The target was a helix-turn-helix XRE transcriptional regulator from Caudoviricetes, possibly just one domain of it: MRYESNGLNVRVRRMMQATGITQMDLAERAGMTQGGIGHIVTGRTKMVGAEVIFKLADALECDAKWLATGEE

The starting design was an antibody Fv, numbered sequentially along each chain: VH: QVQLVQSGSELKKPGASVRISCKASGYTFTSFIINWVRQAPGQGLEWMGWISPSTGDTTYAQAFTGRFVFSLDTSVNTAYLQINSLEAGDTAVYYCARLASDITDGLDYWGQGTLVTVSS VL: QSALTQPPSASGSPGQSVTISCTGTSSDVGRYKYISWYQQHPGSAPKLIIYENSKRPSGVPDRFSGSKSGNTASLTVSGLQAEDEADYYCSSVGSNAKMVFGGGTKLTVL

In silico complex, binder last:
């Protein structure tokens, strides 16, 4: 299952600011490079896999559905 | 200089709709999230939600997931709050405020507020 | 009821110091990392005076200071002046990027 990155970039940035988690720490916890996180945060990445969404939501301490879609 | 200028006060009857505008100037509109905040007479601040001008993405506080709609017109650097099916309890001052991109969770610039009065 | 609890009022005399607390009432993990404070005079929009627990935006006098320890943030106003009489709100961001304001504290300068 794949998710479009529109809005994902904003929601990830907001949660990084709320939690204080750095791009480096987020990359490590998500199993991605810092550059890969950078592409998500900027919106350059158009599609994101479900496994990545769940890892990001866990690291960012938010609901995976909300992170993926903007809906609760 | 950064400025958020809101539309004027409104007097409405229950059941009507209202749209409040928030025009931004002095900065790159698409780079900063806009928040909406309500303050009922004599009460504290109540966060309603935010909208990203870069993506159109929205997040609403639970109490505001129904009759309250955020929107944008980036061609005129303006954010909108629409309130449908107005109730007497919607009487309040409504603020737009900008989230600072270089400070954590601070609303660094605010509109002057728009008073909406709902009475029969 | 707000997830951030503030005393409803505080007071002090000119030249004294007053501290206003802001305590999280939720066990939601991580949502109170950073606290901001706003000052609101009657009839005016709120103004950001503290962000990231302790930082002041440009133009805010250094007699306004903030700190955070555990689940409690504090705003201290030293050298109290008549113009400091206002309502003060803390805020934070929690899960799903939702902001919350404290209930507000009315500061009276005696």

The site centered on a target helix presenting Val10, Arg11, Arg14 and Ala18. Beside it lay Trp66 and the acidic loop residues Glu61, Asp63 and Glu72. The VH loops covered Val10 and the two arginines, while CDR-L3 of VL reached from Ala18 across Trp66 to the acidic patch. All structures here were predicted, and each effect reflects a model's assessment of the interface, with nothing measured.

The run began with VH L99V, in CDR-H3, where the leucine packed against the target's Arg14. The variant ranked worse than the starting design. Valine only grazed Arg14, and a new hydrogen bond from the VH Ser101 backbone to the target's Gln17 did not make up the difference. One carbon shorter, valine probably lacked the reach to cover the arginine.

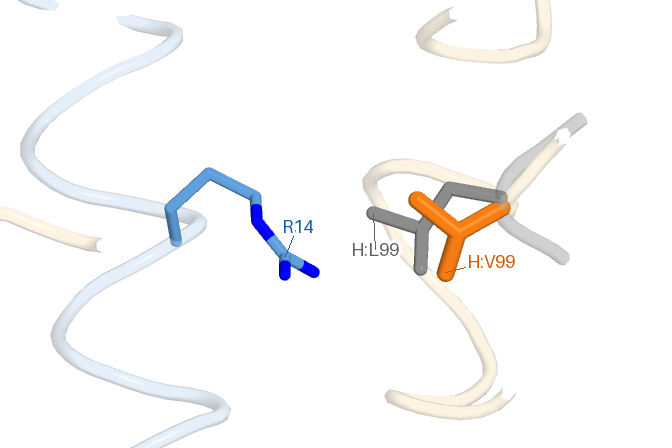
VH L99V beside the target's Arg14, with the old side chain in gray, the new one in orange and target residues in blue. In every panel, a dashed line is a polar contact in that particular model; the discussion ignores those that don't recur across predictions.

Step 2, VL K98I, replaced a CDR-L3 lysine that formed a salt bridge with the target's Glu72. Predicted affinity fell sharply. The model could not place the variant with confidence, so its contacts were unknown, but isoleucine has nothing to offer a carboxylate.

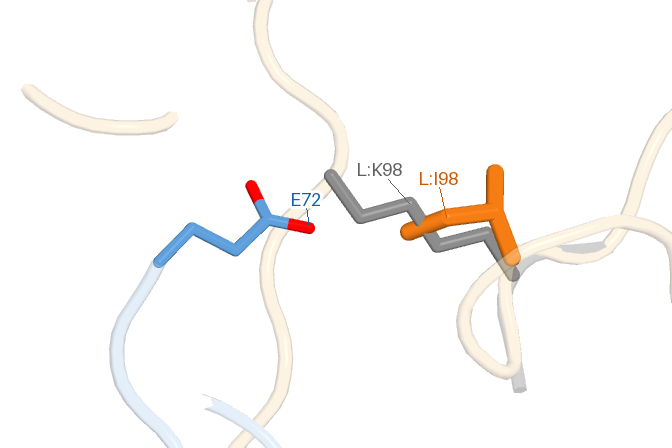
VL K98I near the target's Glu72, superposed on the earlier pose.

Next came VL N96G. This CDR-L3 asparagine hydrogen-bonded to the target's Asp63, both backbone and side chain, and to Glu72, while packing against Asp63 and Trp66. The mutation was computed to be strongly unfavorable. No reliable binding mode emerged, plausibly because glycine gave up a side chain that tied three target residues together.

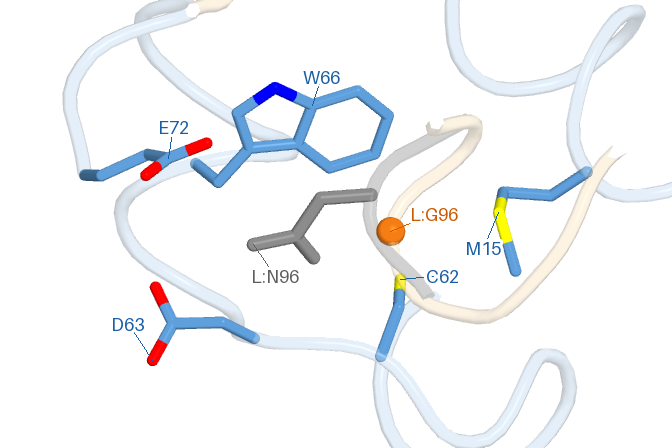
VL N96G with the target's Asp63, Trp66 and Glu72.

VL N96R exchanged the same asparagine, with its bonds to Asp63 and Glu72, for a long, basic side chain. It ranked far worse, and its placement was uncertain. A positive charge might suit two carboxylates, but arginine was probably too long for the bonding geometry of the compact amide.

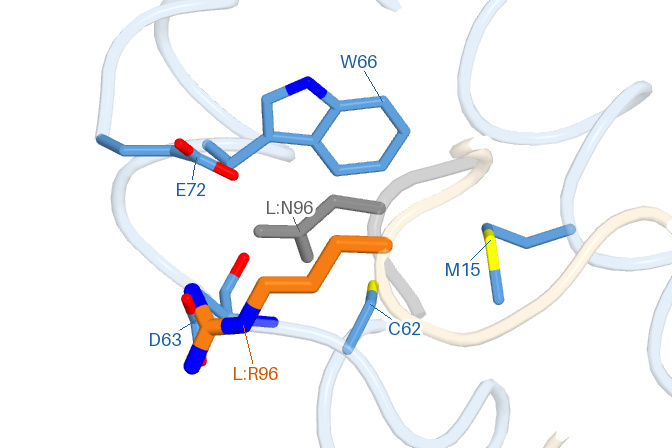
VL N96R overlaid on the earlier pose, near the target's Asp63, Trp66 and Glu72.

In step 5, VL N96D kept the shape of that asparagine and turned its amide into an acid. This was predicted to impair binding severely, and the model settled on no dependable complex. Aspartate cannot donate hydrogen bonds as the amide does, and it would likely be repelled by the target's Asp63 and Glu72.

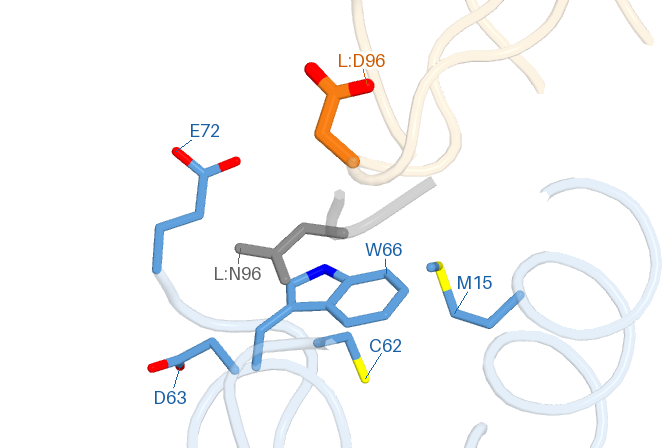
VL N96D among the target's Asp63, Trp66 and Glu72.

VH S52D altered a CDR-H2 serine that sat against the target's Val10. Predicted affinity dropped steeply. The aspartate made only marginal contact with Val10, and VH Trp50 lost its own packing on that residue. A carboxylate is costly to desolvate against a hydrophobic side chain, which may have loosened this edge of the interface.

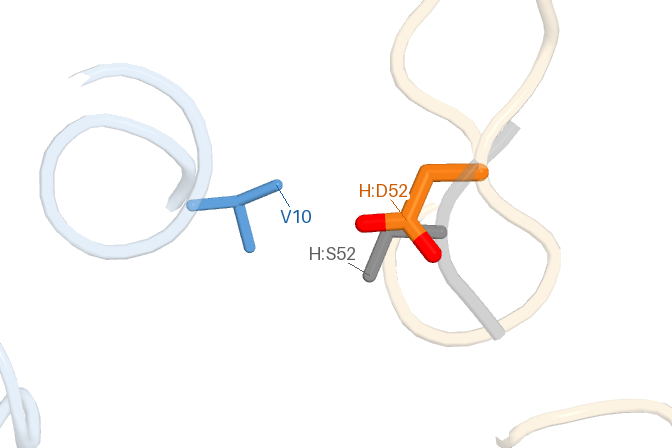
VH S52D next to the target's Val10.

Step 7 was VL D28G, in CDR-L1, where the aspartate had no persistent contact with the target. The variant ranked better and became the current lead. Glycine made no lasting contact either, so the contacts did not explain the gain. A shift in loop conformation, or less negative charge facing a partly acidic site, was possible but unproven.

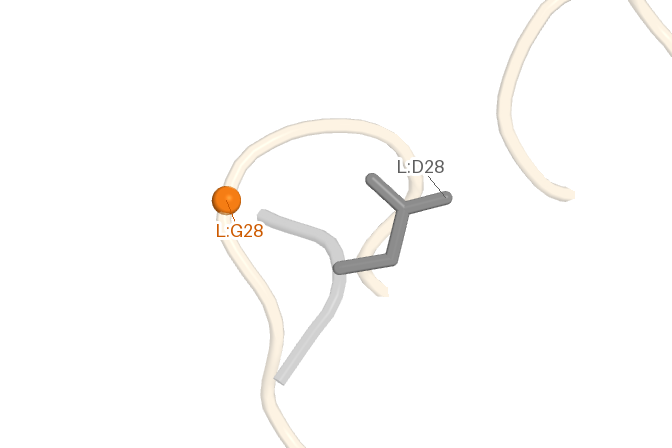
VL D28G, with the earlier binder superposed on the variant's pose and no target residue close enough to show.

On that background, VH D57S changed a CDR-H2 aspartate that packed against the target's Arg11 and formed a salt bridge with it. The mutation was predicted to improve binding and was carried forward, making the current lead VL D28G + VH D57S. Serine held Arg11 through a hydrogen bond. A salt bridge does not always repay the cost of desolvating its charges, and the small hydroxyl may have engaged the arginine more cheaply.

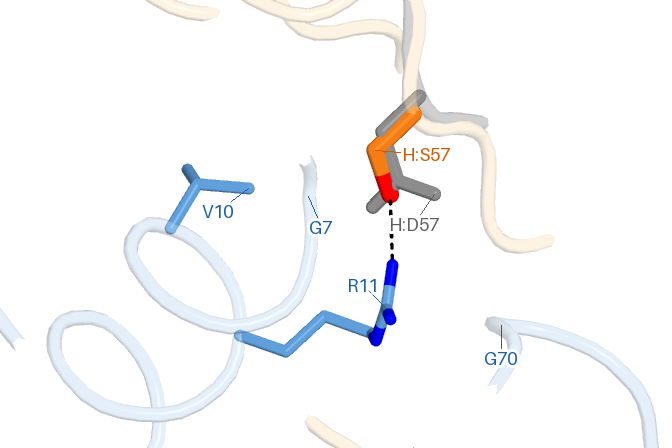
VH D57S with the target's Gly7, Val10, Arg11 and Gly70.

VL S95G removed a CDR-L3 side chain at a position that hydrogen-bonded to the backbone of the target's Glu61. Predicted affinity was essentially unchanged, and the current lead stood. Glycine lost the bond and merely brushed Met15 and Glu61, suggesting that this contact contributed little on its own.

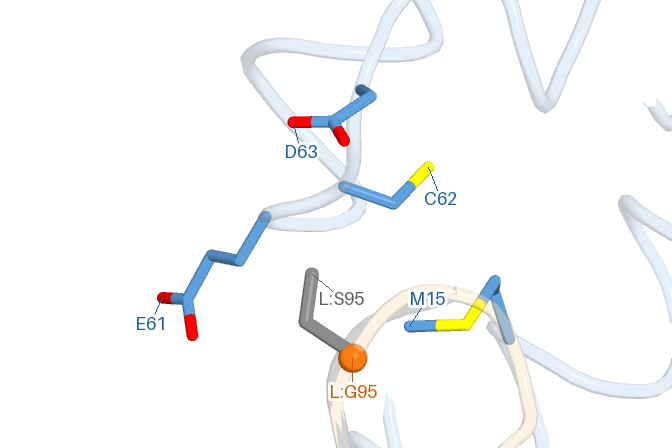
VL S95G beside the target's Met15, Glu61, Cys62 and Asp63.

Step 10, VH D102H, concerned a CDR-H3 aspartate in only glancing contact with the target's Arg13 and Gln17. The result was computed to be highly unfavorable, with no trustworthy pose. Such light contacts hardly accounted for the loss. The acid may have complemented the arginine-rich helix from a distance, or helped to shape its own loop.

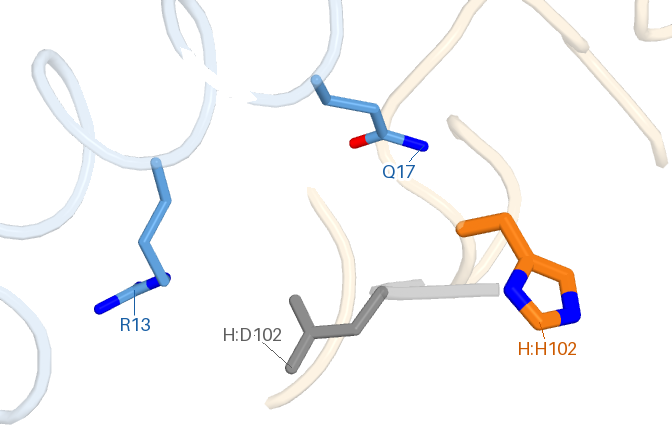
VH D102H laid onto the earlier pose, near the target's Arg13 and Gln17.

VL N96Y put an aromatic ring in place of the asparagine that bonded to Asp63 and Glu72 and leaned on Trp66. It ranked far below the current lead. Tyrosine packed against all three target residues but hydrogen-bonded to none. The bonds from VH Thr59 to Trp66 and from VL Ser95 to the Glu61 backbone also disappeared. Packing apparently could not substitute for the amide's bonds, and the ring's bulk may have displaced its neighbors.

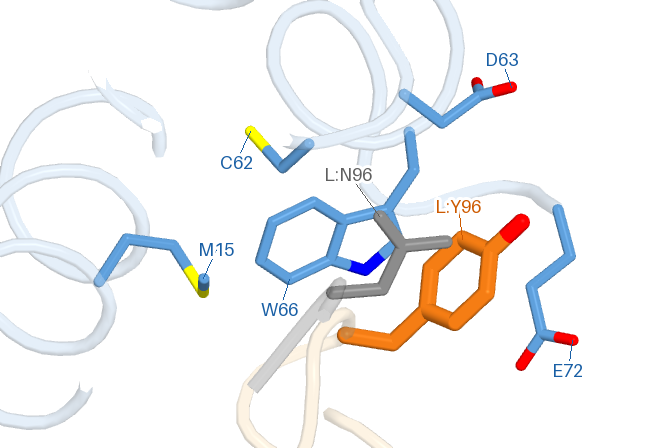
VL N96Y with the target's Asp63, Trp66 and Glu72.

The next mutation, VL G94L, added a side chain to a CDR-L3 glycine that scarcely touched the target's Met15. Predicted affinity fell a long way. Leucine made no more contact with Met15 than glycine had, leaving no explanation at the interface itself. The loop may have needed a backbone conformation that glycine adopts more easily.

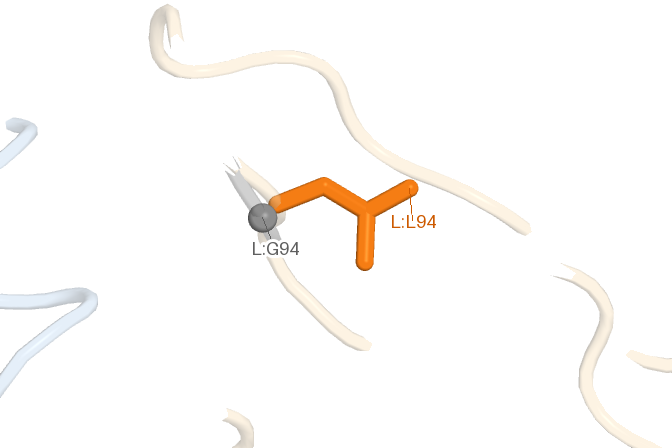
VL G94L, with no target residue near enough to be drawn.

In step 13, VL V93A trimmed a CDR-L3 valine that packed on the target's Ala18. This was predicted to impair binding greatly. Alanine still reached Ala18, but VL Ser95 lost its bond to the Glu61 backbone, and VL Asn96 lost its packing on Asp63 and the bond to that side chain. The valine therefore seemed to brace the loop, positioning the polar residues farther along it.

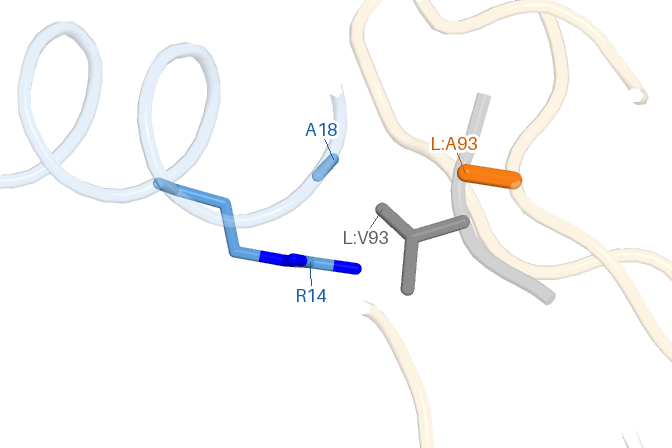
VL V93A beside the target's Arg14 and Ala18.

VL N96G was then tried on the current lead, where the asparagine still linked Asp63, Trp66 and Glu72. It ranked much worse and, as on the starting design, could not be docked convincingly. The two retained mutations evidently did not relieve the dependence on this side chain.

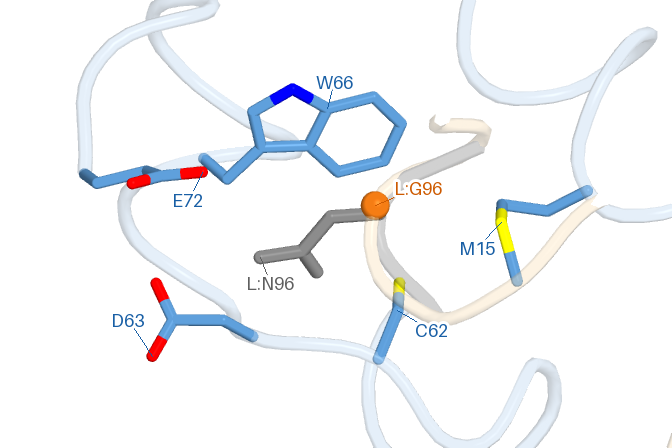
VL N96G with the target's Met15, Cys62, Asp63, Trp66 and Glu72.

Step 15, VL K98Q, swapped the lysine paired with the target's Glu72 for a neutral amide. The change was computed to be unfavorable. Glutamine hardly reached Glu72, and two other contacts went as well: the VH Ser57 bond to Arg11 and the packing of VL Ala97 on Arg14. Taken with the larger loss for isoleucine, this suggested that a polar side chain was less disruptive here, but that the positive charge mattered.

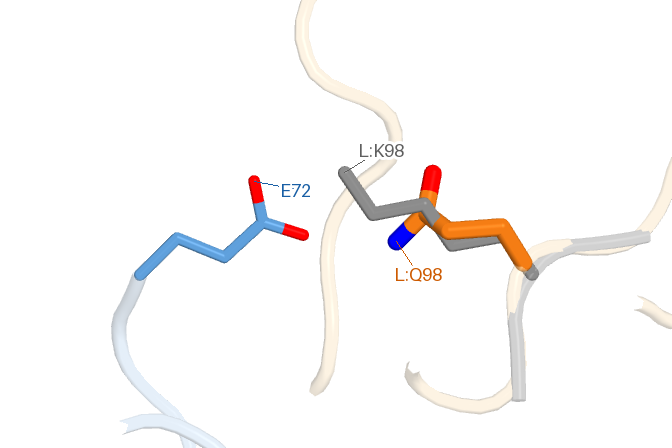
VL K98Q near the target's Glu72.

VH I103T changed a CDR-H3 isoleucine that only skimmed the target's Gln17. The variant ranked about level with the current lead and was not kept. Threonine lay just as lightly against Arg14 and Gln17, so the position seemed peripheral enough to accept either β-branched residue.

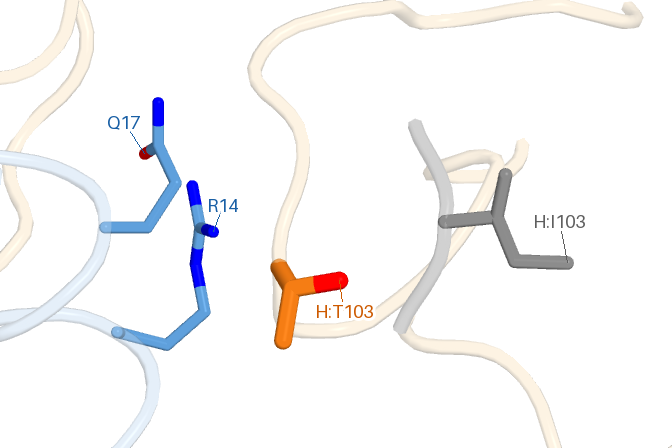
VH I103T near the target's Arg14 and Gln17, with the earlier binder superposed on the variant's pose.

VL A97Y enlarged a CDR-L3 alanine that packed against both Arg14 and Trp66 of the target. Predicted affinity plunged, and the model found no convincing arrangement of the complex. A space that suited a methyl group probably had no room for a phenol ring.

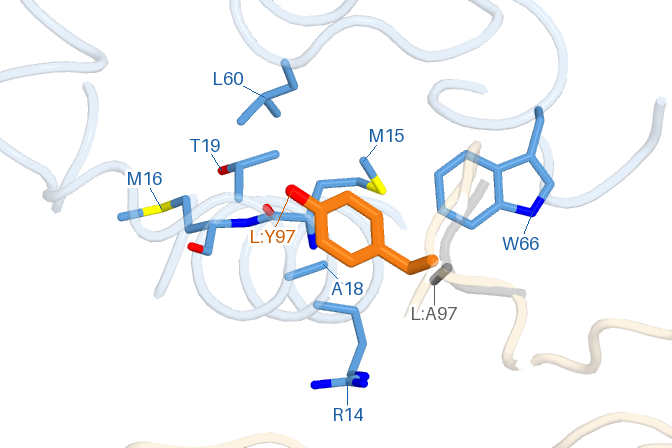
VL A97Y overlaid on the earlier pose, among target residues including Arg14, Met15, Ala18 and Trp66.

The best design of the run was VL D28G + VH D57S, which ranked better than the start and had a confidently predicted interface: VH: QVQLVQSGSELKKPGASVRISCKASGYTFTSFIINWVRQAPGQGLEWMGWISPSTGSTTYAQAFTGRFVFSLDTSVNTAYLQINSLEAGDTAVYYCARLASDITDGLDYWGQGTLVTVSS VL: QSALTQPPSASGSPGQSVTISCTGTSSGVGRYKYISWYQQHPGSAPKLIIYENSKRPSGVPDRFSGSKSGNTASLTVSGLQAEDEADYYCSSVGSNAKMVFGGGTKLTVL

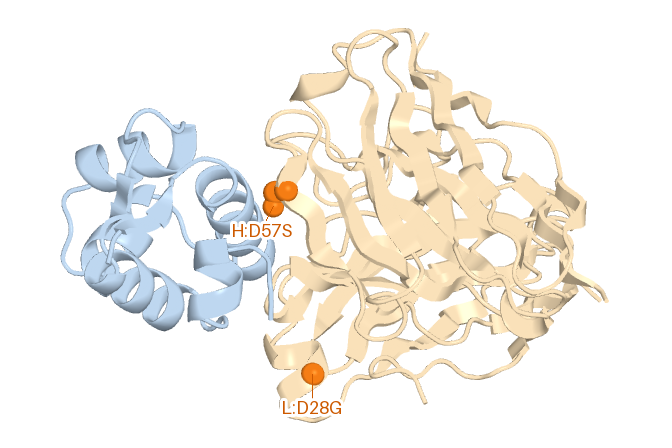
The final complex, with the target in pale blue, the binder in pale orange and the mutated positions as orange spheres.

Overall, the predictions favored a binder whose CDR-L3 closely matched the surface around the target's Trp66. That meant an asparagine at VL 96 to bond with Asp63 and Glu72, where glycine, arginine, aspartate and tyrosine all ranked far worse, and a lysine at VL 98 to pair with Glu72. Around them, the preferred residues were a small alanine at VL 97 against Arg14 and Trp66, a glycine at VL 94, and a valine at VL 93 over Ala18. VH Thr59 bonded to Trp66 and VL Arg31 to the Glu61 backbone in the final model, though neither was tested.

Along the target helix, the predictions favored leucine's reach at VH 99 against Arg14, a small uncharged residue at VH 52 against Val10, and serine over aspartate at VH 57 facing Arg11. VH Ile33, Trp50 and Thr55 completed the packing around Val10. Away from close contact, glycine was preferred to aspartate at VL 28 and aspartate to histidine at VH 102, while VL 95 and VH 103 each tolerated the one change tried. The changes to avoid, by these predictions, were added bulk in CDR-L3, shorter hydrophobic side chains against Arg14 or Ala18, loss of the charge facing Glu72, and an acid placed against Val10 or between Asp63 and Glu72.